Reshaping an antibody against an integrase DNA-binding domain

The starting design is an antibody Fv, a pair of heavy and light variable domains, and it has no well-defined position on its target, an integrase DNA-binding domain-containing protein from Paraburkholderia. Every structure and binding outcome here comes from computation, not measurement. Residues are numbered sequentially along each chain, rather than by an antibody scheme.

The target sequence: MALTDVTIRNTKPGKKQQKLYNGGGLLLVTPTGSKRWIFKYRFAGKEKSLALGVYPDVPLADARKRRDDAREKLAAKH

The starting design, our initial lead: VH: EVQLQESGPSLVKPSQTLSLTCSVTGVSIDVHDWNWIRKFPGNKFEYMGYIYILGGAYYNPSLKSRISFTRDTSKNQFYLKLNSVTTEDTATYYCAIEDLDIWGAGTTVTVSS VL: DVVMTQSPVSLPVSLGDQASISCRSSQSLVDYDDDSLLHWFLQKPGQSPKLLIYKASNRESGVPDRFSGSGSGTDFTFKISRVEAEDLGVYFCFQDIDEPFTFGGGTKLEIK

Predicted starting complex, target first:
Amino acid sequence: MALTDVTIRNTKPGKKQQKLYNGGGLLLVTPTGSKRWIFKYRFAGKEKSLALGVYPDVPLADARKRRDDAREKLAAKH
Amino acid sequence: EVQLQESGPSLVKPSQTLSLTCSVTGVSIDVHDWNWIRKFPGNKFEYMGYIYILGGAYYNPSLKSRISFTRDTSKNQFYLKLNSVTTEDTATYYCAIEDLDIWGAGTTVTVSS
Amino acid sequence: DVVMTQSPVSLPVSLGDQASISCRSSQSLVDYDDDSLLHWFLQKPGQSPKLLIYKASNRESGVPDRFSGSGSGTDFTFKISRVEAEDLGVYFCFQDIDEPFTFGGGTKLEIK
């Protein structure tokens, strides 16, 4: 269940966008091989996605912190 | 209701830096991602990039190191800087919220000597 | 970059006609939930773009039901069942599956 750096580094791009579950957040692997951290949330009745950065510039530990910080900011506005 | 409005110069000389402001009302800018898009003469759009909710940015590689985005949450504004402009940067510039469902009215910038 | 190819470039119609616009992508636009991340915008003269259809076939809130979208993967179609004067302008497809995000070249809907 817990995502690891080894799993992230070893995930190869496919024909469609892939997801790796990161405990309440997602790493998306695009067809060109970009690895993007996102956080899904709801705003005005719509599901939206926030960008949290790009792997490896934002490594796994930082992405988890960013996810938690984003969740906190969104909760504080409601 | 969420509203966006671009502002800045309408005329910039070649080799100068273009600076634009997007002013946002109706929502705090620190809880969304924010986009810059431009439309060239001839109906060609170019997605320029976006600012992450927690800071930092994605930039279209076509703009390389010429472009930077910043924001000021106390003013609820975010900014575009484009260095070393040429006549090919003549366009209407738009800011937009993360899913592009709300756009500013656009500001036309002409690069000419 | 994902290349978005729209056709036709110009679409002359009479009011009340059906209109159909094609958009093809150089790569699959299918996301992890099997949605196609292909969206349709209209830009009327003097206005900013307005989102009409998201994820290939979903109408944005407030968009009349004469507008529809279909297709998946790489081939997409936008249709207007009966063109009204307020529908005139330039239609763009747009993908946000892979960066940089890209627009189609536009289709100008105009009176013949």

Trial 1 makes the change light E99→W, and the variant looks like a worse binder than the current lead in the prediction. An acid in CDR-L3 gives way to a bulky aromatic, but neither version settles on the target, so no contact explains the drop.

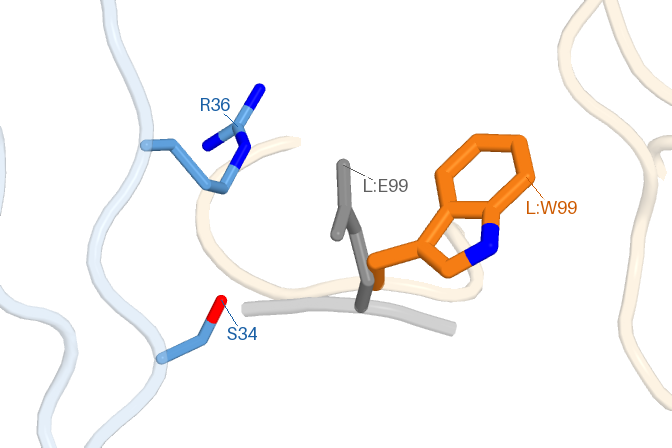
Light E99→W near target S34 and R36, with the old side chain gray, the new one orange and target residues blue. Each close-up shows one of several predicted models, with close polar atoms joined by dashes; a bond that most other predictions lack is treated as absent in the text.

In trial 2, the sequence containing heavy D30→I is predicted to bind more loosely. There is still no reliable pose, though removing a CDR-H1 acid may be unhelpful against a target so rich in lysine and arginine.

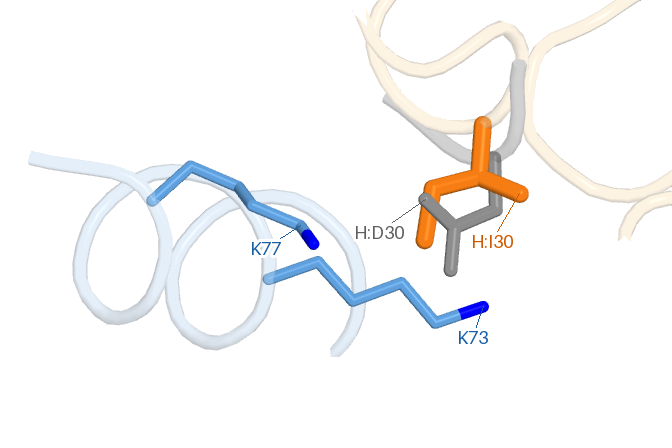
Heavy D30→I with target K73 and K77.

Carrying light D33→S, the trial 3 binder is expected to attach less firmly. This removes an acid from CDR-L1, and again the placement is too uncertain to read contacts from.

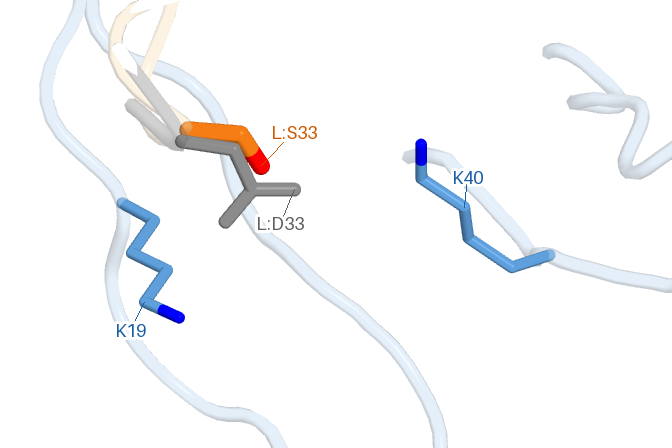
Light D33→S with target K19 and K40.

Trial 4 tries light V30→W, which performs better than the current lead in the model. The antibody now takes a definite position. The CDR-L1 tryptophan rests against target K16, while its backbone hydrogen-bonds to the backbone of target Q17. A broad ring suits the long hydrocarbon stem of a lysine and plausibly anchors the loop. This becomes the current lead.

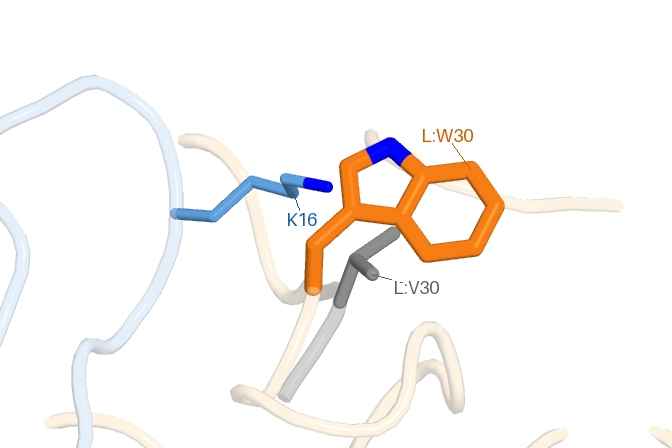
Light V30→W with target K16.

For trial 5, the model suggests that light I97→P leaves affinity far lower than before. The CDR-L3 isoleucine lies against target Q17 and makes a backbone hydrogen bond to target R36. With proline the pose dissolves, perhaps because its small, rigid ring covers less surface and constrains the loop.

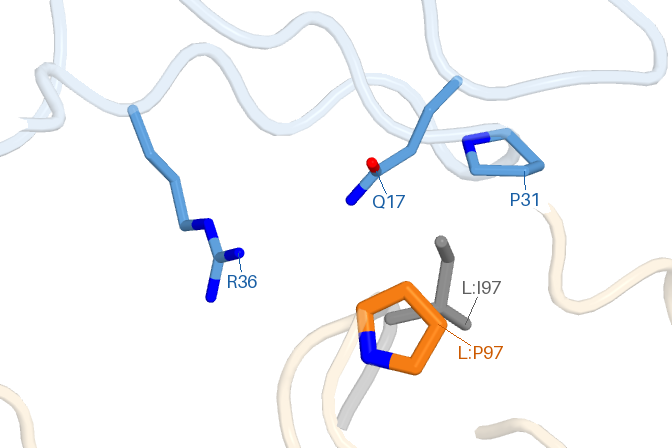
Light I97→P with target Q17, P31 and R36.

Trial 6 pairs light D34→W with light I97→L, and together they appear to impair predicted binding. In the lead, light D34 forms a salt bridge with target K16, and light I97 meets target Q17 and R36. The variant has no dependable pose. Losing the charge pair is a plausible cause, but the two changes cannot be separated.

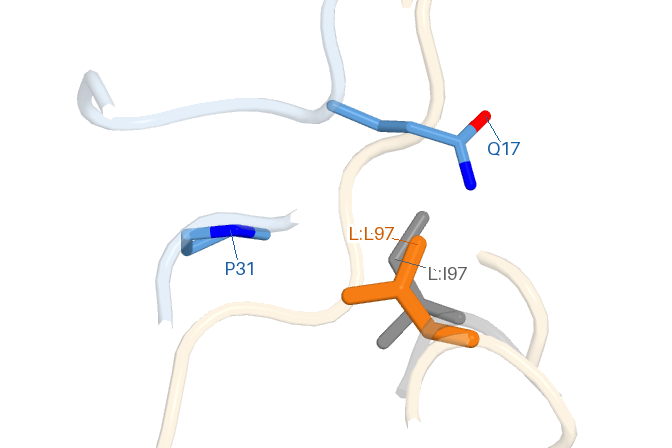
Light I97→L with target Q17 and P31.

In trial 7, the light E60→D variant looks neither better nor worse in the prediction. Both acids form a salt bridge from CDR-L2 to target K46, whose flexible side chain can probably accommodate the shorter partner. The lead keeps its glutamate.

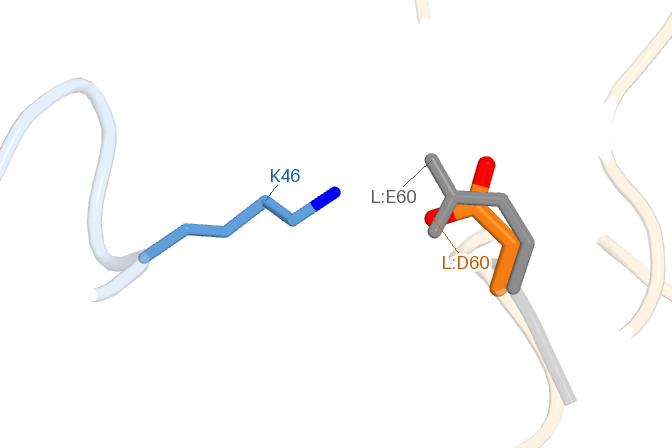
Light E60→D with target K46.

Trial 8 combines light I97→L with light D98→E, and this sequence is predicted to bind more tightly. The leucine shifts from target Q17 to P31, a natural hydrophobic partner, and keeps the backbone bond to R36. The glutamate preserves the aspartate's packing and hydrogen bonds with target T30 and T32. Elsewhere, heavy E98 gains a salt bridge to target K48, and light Y32 gains a backbone hydrogen bond to target Q17. Neither change can claim the credit alone, and both enter the current lead.

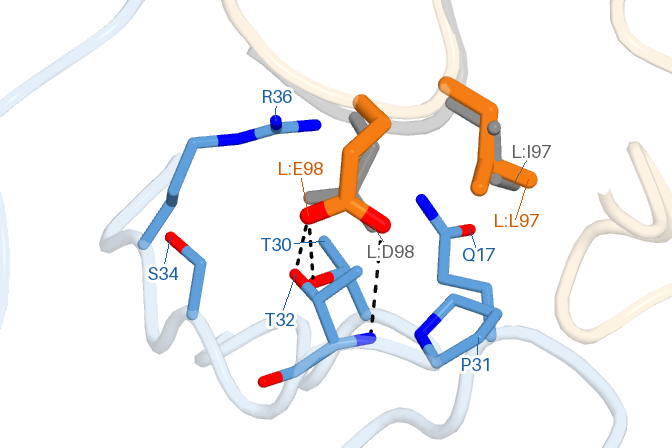
Light I97→L and D98→E with target Q17, T30, P31, T32 and R36.

With heavy V31→A in trial 9, the binder is expected to attach much less firmly. This CDR-H1 valine nestles against K73, L74 and K77 on a target helix, whereas alanine reaches only K77. Heavy V27 also loses touch with target F43. The valine's two methyl groups seem to fill an important hydrophobic patch.

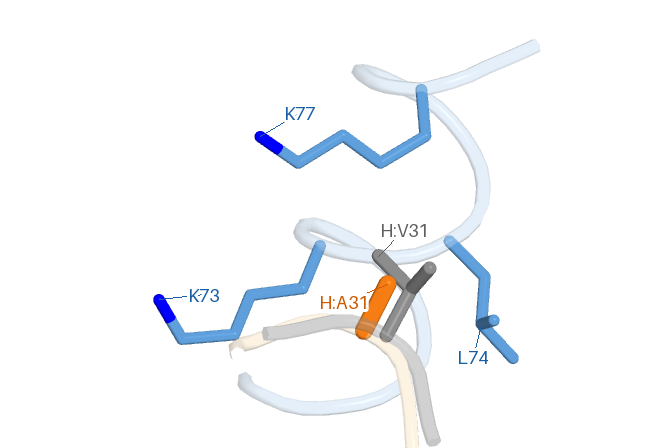
Heavy V31→A with target K73, L74 and K77.

Trial 10 tests light F101→L, which performs on par with the current lead in the model. The CDR-L3 phenylalanine only grazes target R36, and leucine makes no lasting contact, so little seems at stake. Light L97 picks up target Q17, while the bridge from heavy E98 to target K48 drops out. The change is not kept.

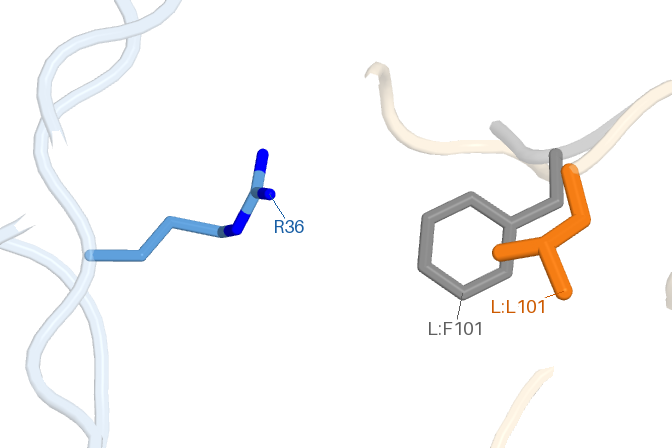
Light F101→L with target R36.

In trial 11, the model suggests that heavy L54→M with light Y32→S leaves affinity lower. The CDR-H2 methionine keeps leucine's contacts with target R66, D69 and K73 and adds A70. The CDR-L1 tyrosine spreads over target Q17, Q18, K19, L26 and L28 and hydrogen-bonds to K40, while serine retains only Q18, K19 and one backbone bond to Q17. Light D33 gains a salt bridge to target K19, but heavy D30 loses one to target K73. The missing ring is the likelier culprit, though it is not isolated here.

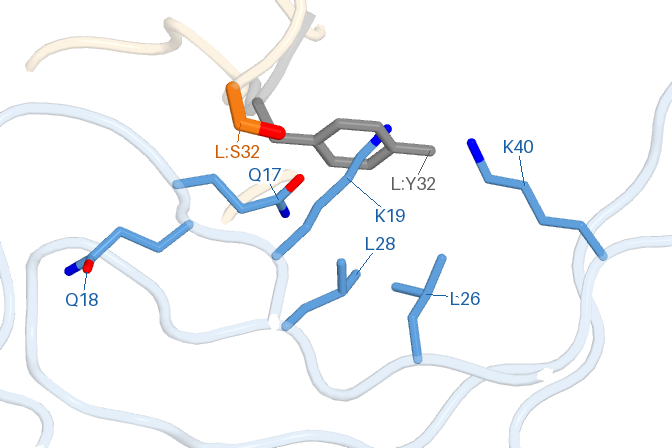
Light Y32→S with target Q17, Q18, K19, L26, L28 and K40.

Trial 12 makes light L97→T, which appears to impair predicted binding severely. Leucine sits against target P31 and bonds through its backbone to R36, but with threonine the antibody has no clear placement. Taken with the proline result, this suggests that the position needs a sizeable hydrophobic side chain.

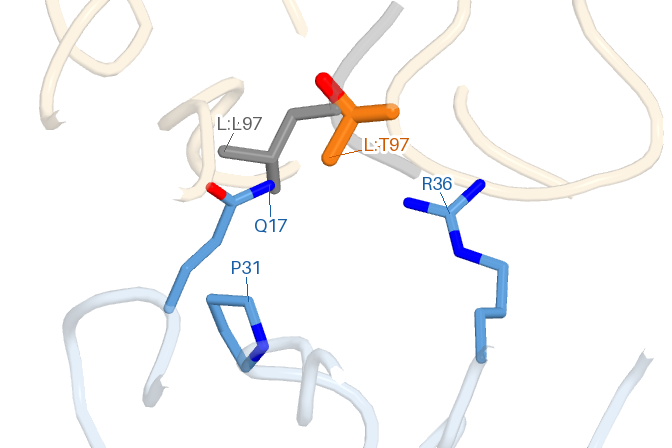
Light L97→T with target Q17, P31 and R36.

The light E99→K variant of trial 13 looks like a far worse binder in the prediction. Glutamate lies against target R36, and lysine leaves the complex without a settled pose. Repulsion between positive charges is a likely factor. Since tryptophan also fared poorly here, the acid itself probably matters.

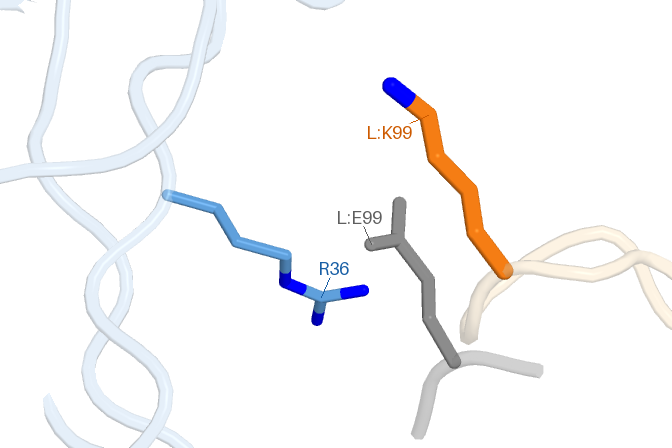
Light E99→K with target R36.

In trial 14, the sequence containing light Q27→L is predicted to bind about as tightly as before. The CDR-L1 glutamine brushes target P31 and T32, while leucine makes a fuller contact with P31. Heavy E98 loses its bridge to target K48, which may offset any benefit. The lead is unchanged.

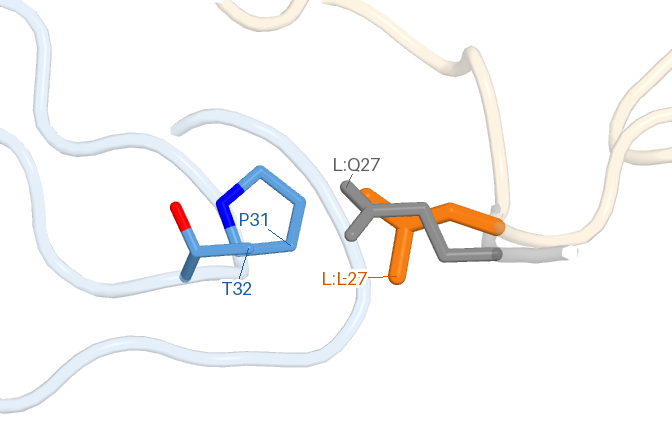
Light Q27→L with target P31 and T32.

Carrying heavy Y52→T, the trial 15 binder is expected to attach less firmly. The CDR-H2 tyrosine covers target A51 and G53, and threonine reaches only A51. Such small residues leave a flat surface that probably suits a ring. Also lost are the bridge from heavy D30 to target K73 and the hydrogen bond from light E98 to the backbone of target T32.

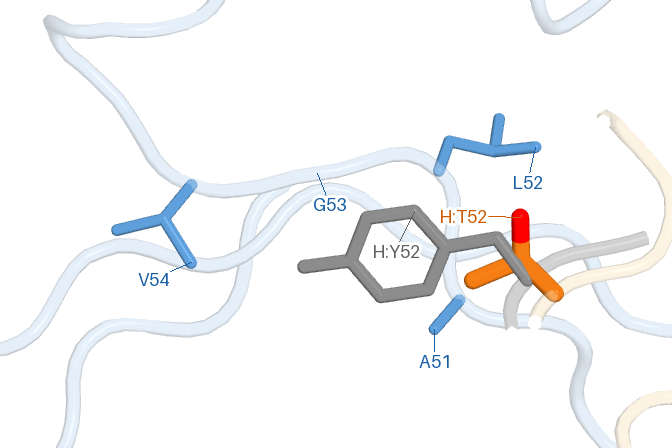
Heavy Y52→T with target A51, L52, G53 and V54.

Trial 16 tries light Y32→F, which performs worse than the current lead in the model. Phenylalanine keeps most of the packing but loses the hydrogen bond to target K40, the contact with L26 and one of two bonds to Q17. Only a hydroxyl has been removed, so the ring alone seems insufficient.

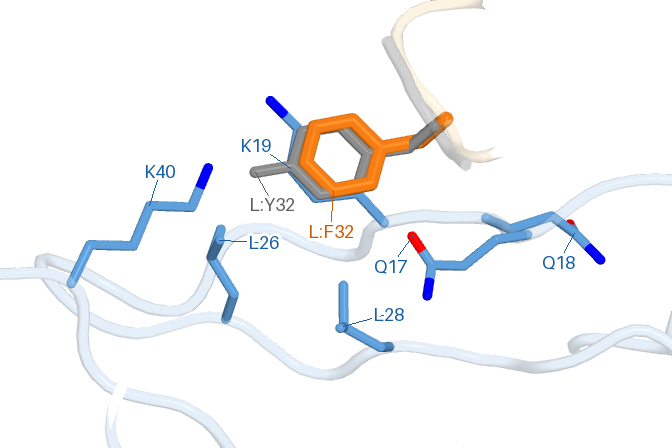
Light Y32→F with target Q17, Q18, K19, L26, L28 and K40.

For trial 17, the model suggests that heavy V31→G leaves affinity far lower. Glycine offers no side chain to replace valine against target K73, L74 and K77, and the pose becomes uncertain. As with alanine, the patch seems to need more bulk.

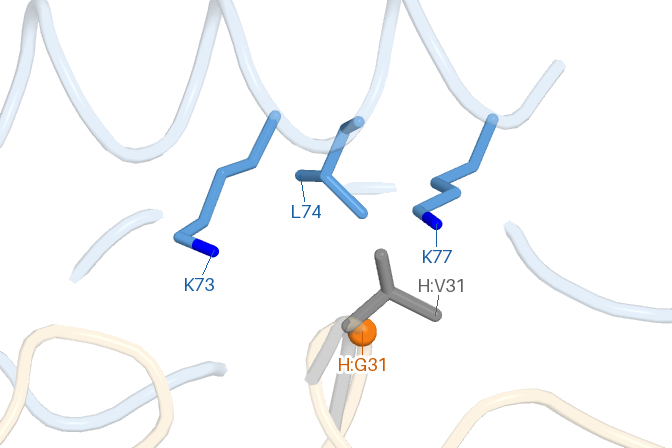
Heavy V31→G, laid onto the earlier design's pose, with target K73, L74 and K77.

Trial 18 makes heavy H32→D, which appears to improve predicted binding. The CDR-H1 histidine hydrogen-bonds to target Y41 and touches F43, whereas aspartate forms a salt bridge with target K48. Heavy V27 loses target F43, and heavy E98 gives up its bond to target Y41 and its packing against K48. In exchange, heavy D30, I53 and L54 settle against target K73, L74 and A70, respectively. The new charge pair and a closer fit to the helix plausibly outweigh the losses, and the change is kept.

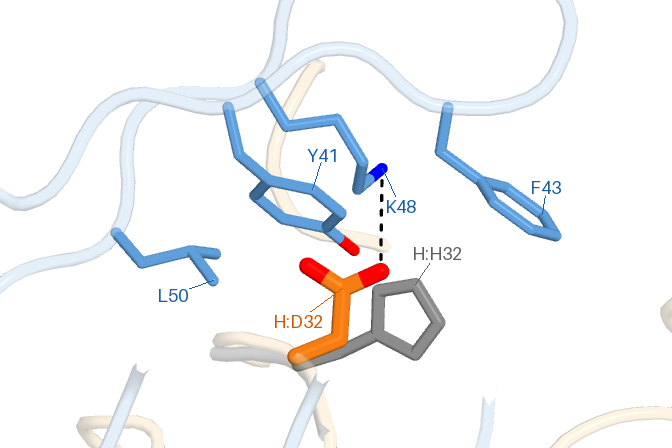
Heavy H32→D with target Y41, F43, K48 and L50.

That variant is the best design overall, carrying light V30→W, I97→L and D98→E together with heavy H32→D. It is predicted to bind far better than the start, with a confidently modelled interface.

The final design: VH: EVQLQESGPSLVKPSQTLSLTCSVTGVSIDVDDWNWIRKFPGNKFEYMGYIYILGGAYYNPSLKSRISFTRDTSKNQFYLKLNSVTTEDTATYYCAIEDLDIWGAGTTVTVSS VL: DVVMTQSPVSLPVSLGDQASISCRSSQSLWDYDDDSLLHWFLQKPGQSPKLLIYKASNRESGVPDRFSGSGSGTDFTFKISRVEAEDLGVYFCFQDLEEPFTFGGGTKLEIK

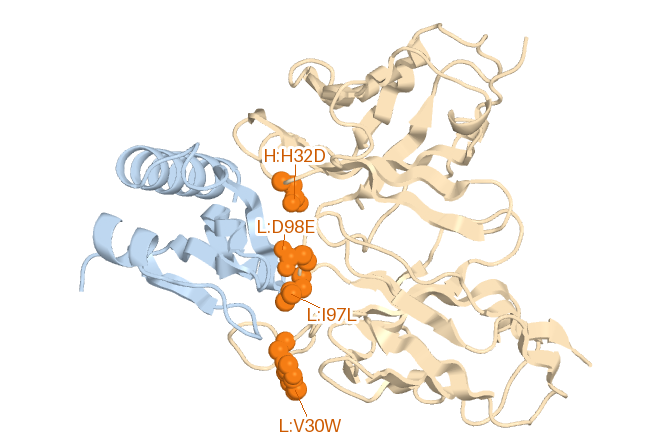
The final complex, with the target pale blue, the binder pale orange and side chains that differ from the start as orange spheres.

Against this target, the predictions favor acids facing its positive charges. Heavy D30 pairs with target K73 and K77, heavy D32 and E98 with target K48, and heavy D99, heavy D101 and light E60 with target K46. Light D34 meets target K16, and light E99 meets target R36. Either acid serves at light 60.

They also favor well-fitted packing among those charges: tryptophan at light 30 against target K16, tyrosine with its hydroxyl at light 32 reaching target K40, valine at heavy 31 on the helix around target L74, and tyrosine at heavy 52 over target A51 and G53. Light 97 suits a large aliphatic residue beside target P31, with leucine doing best when accompanied by light E98 at target T30 and T32. Light 27 and 101 look more forgiving.

The predictions argue against shrinking heavy V31 or Y52, replacing light Y32, putting proline or threonine at light 97, or giving up interface acids, especially for a positive charge next to target R36.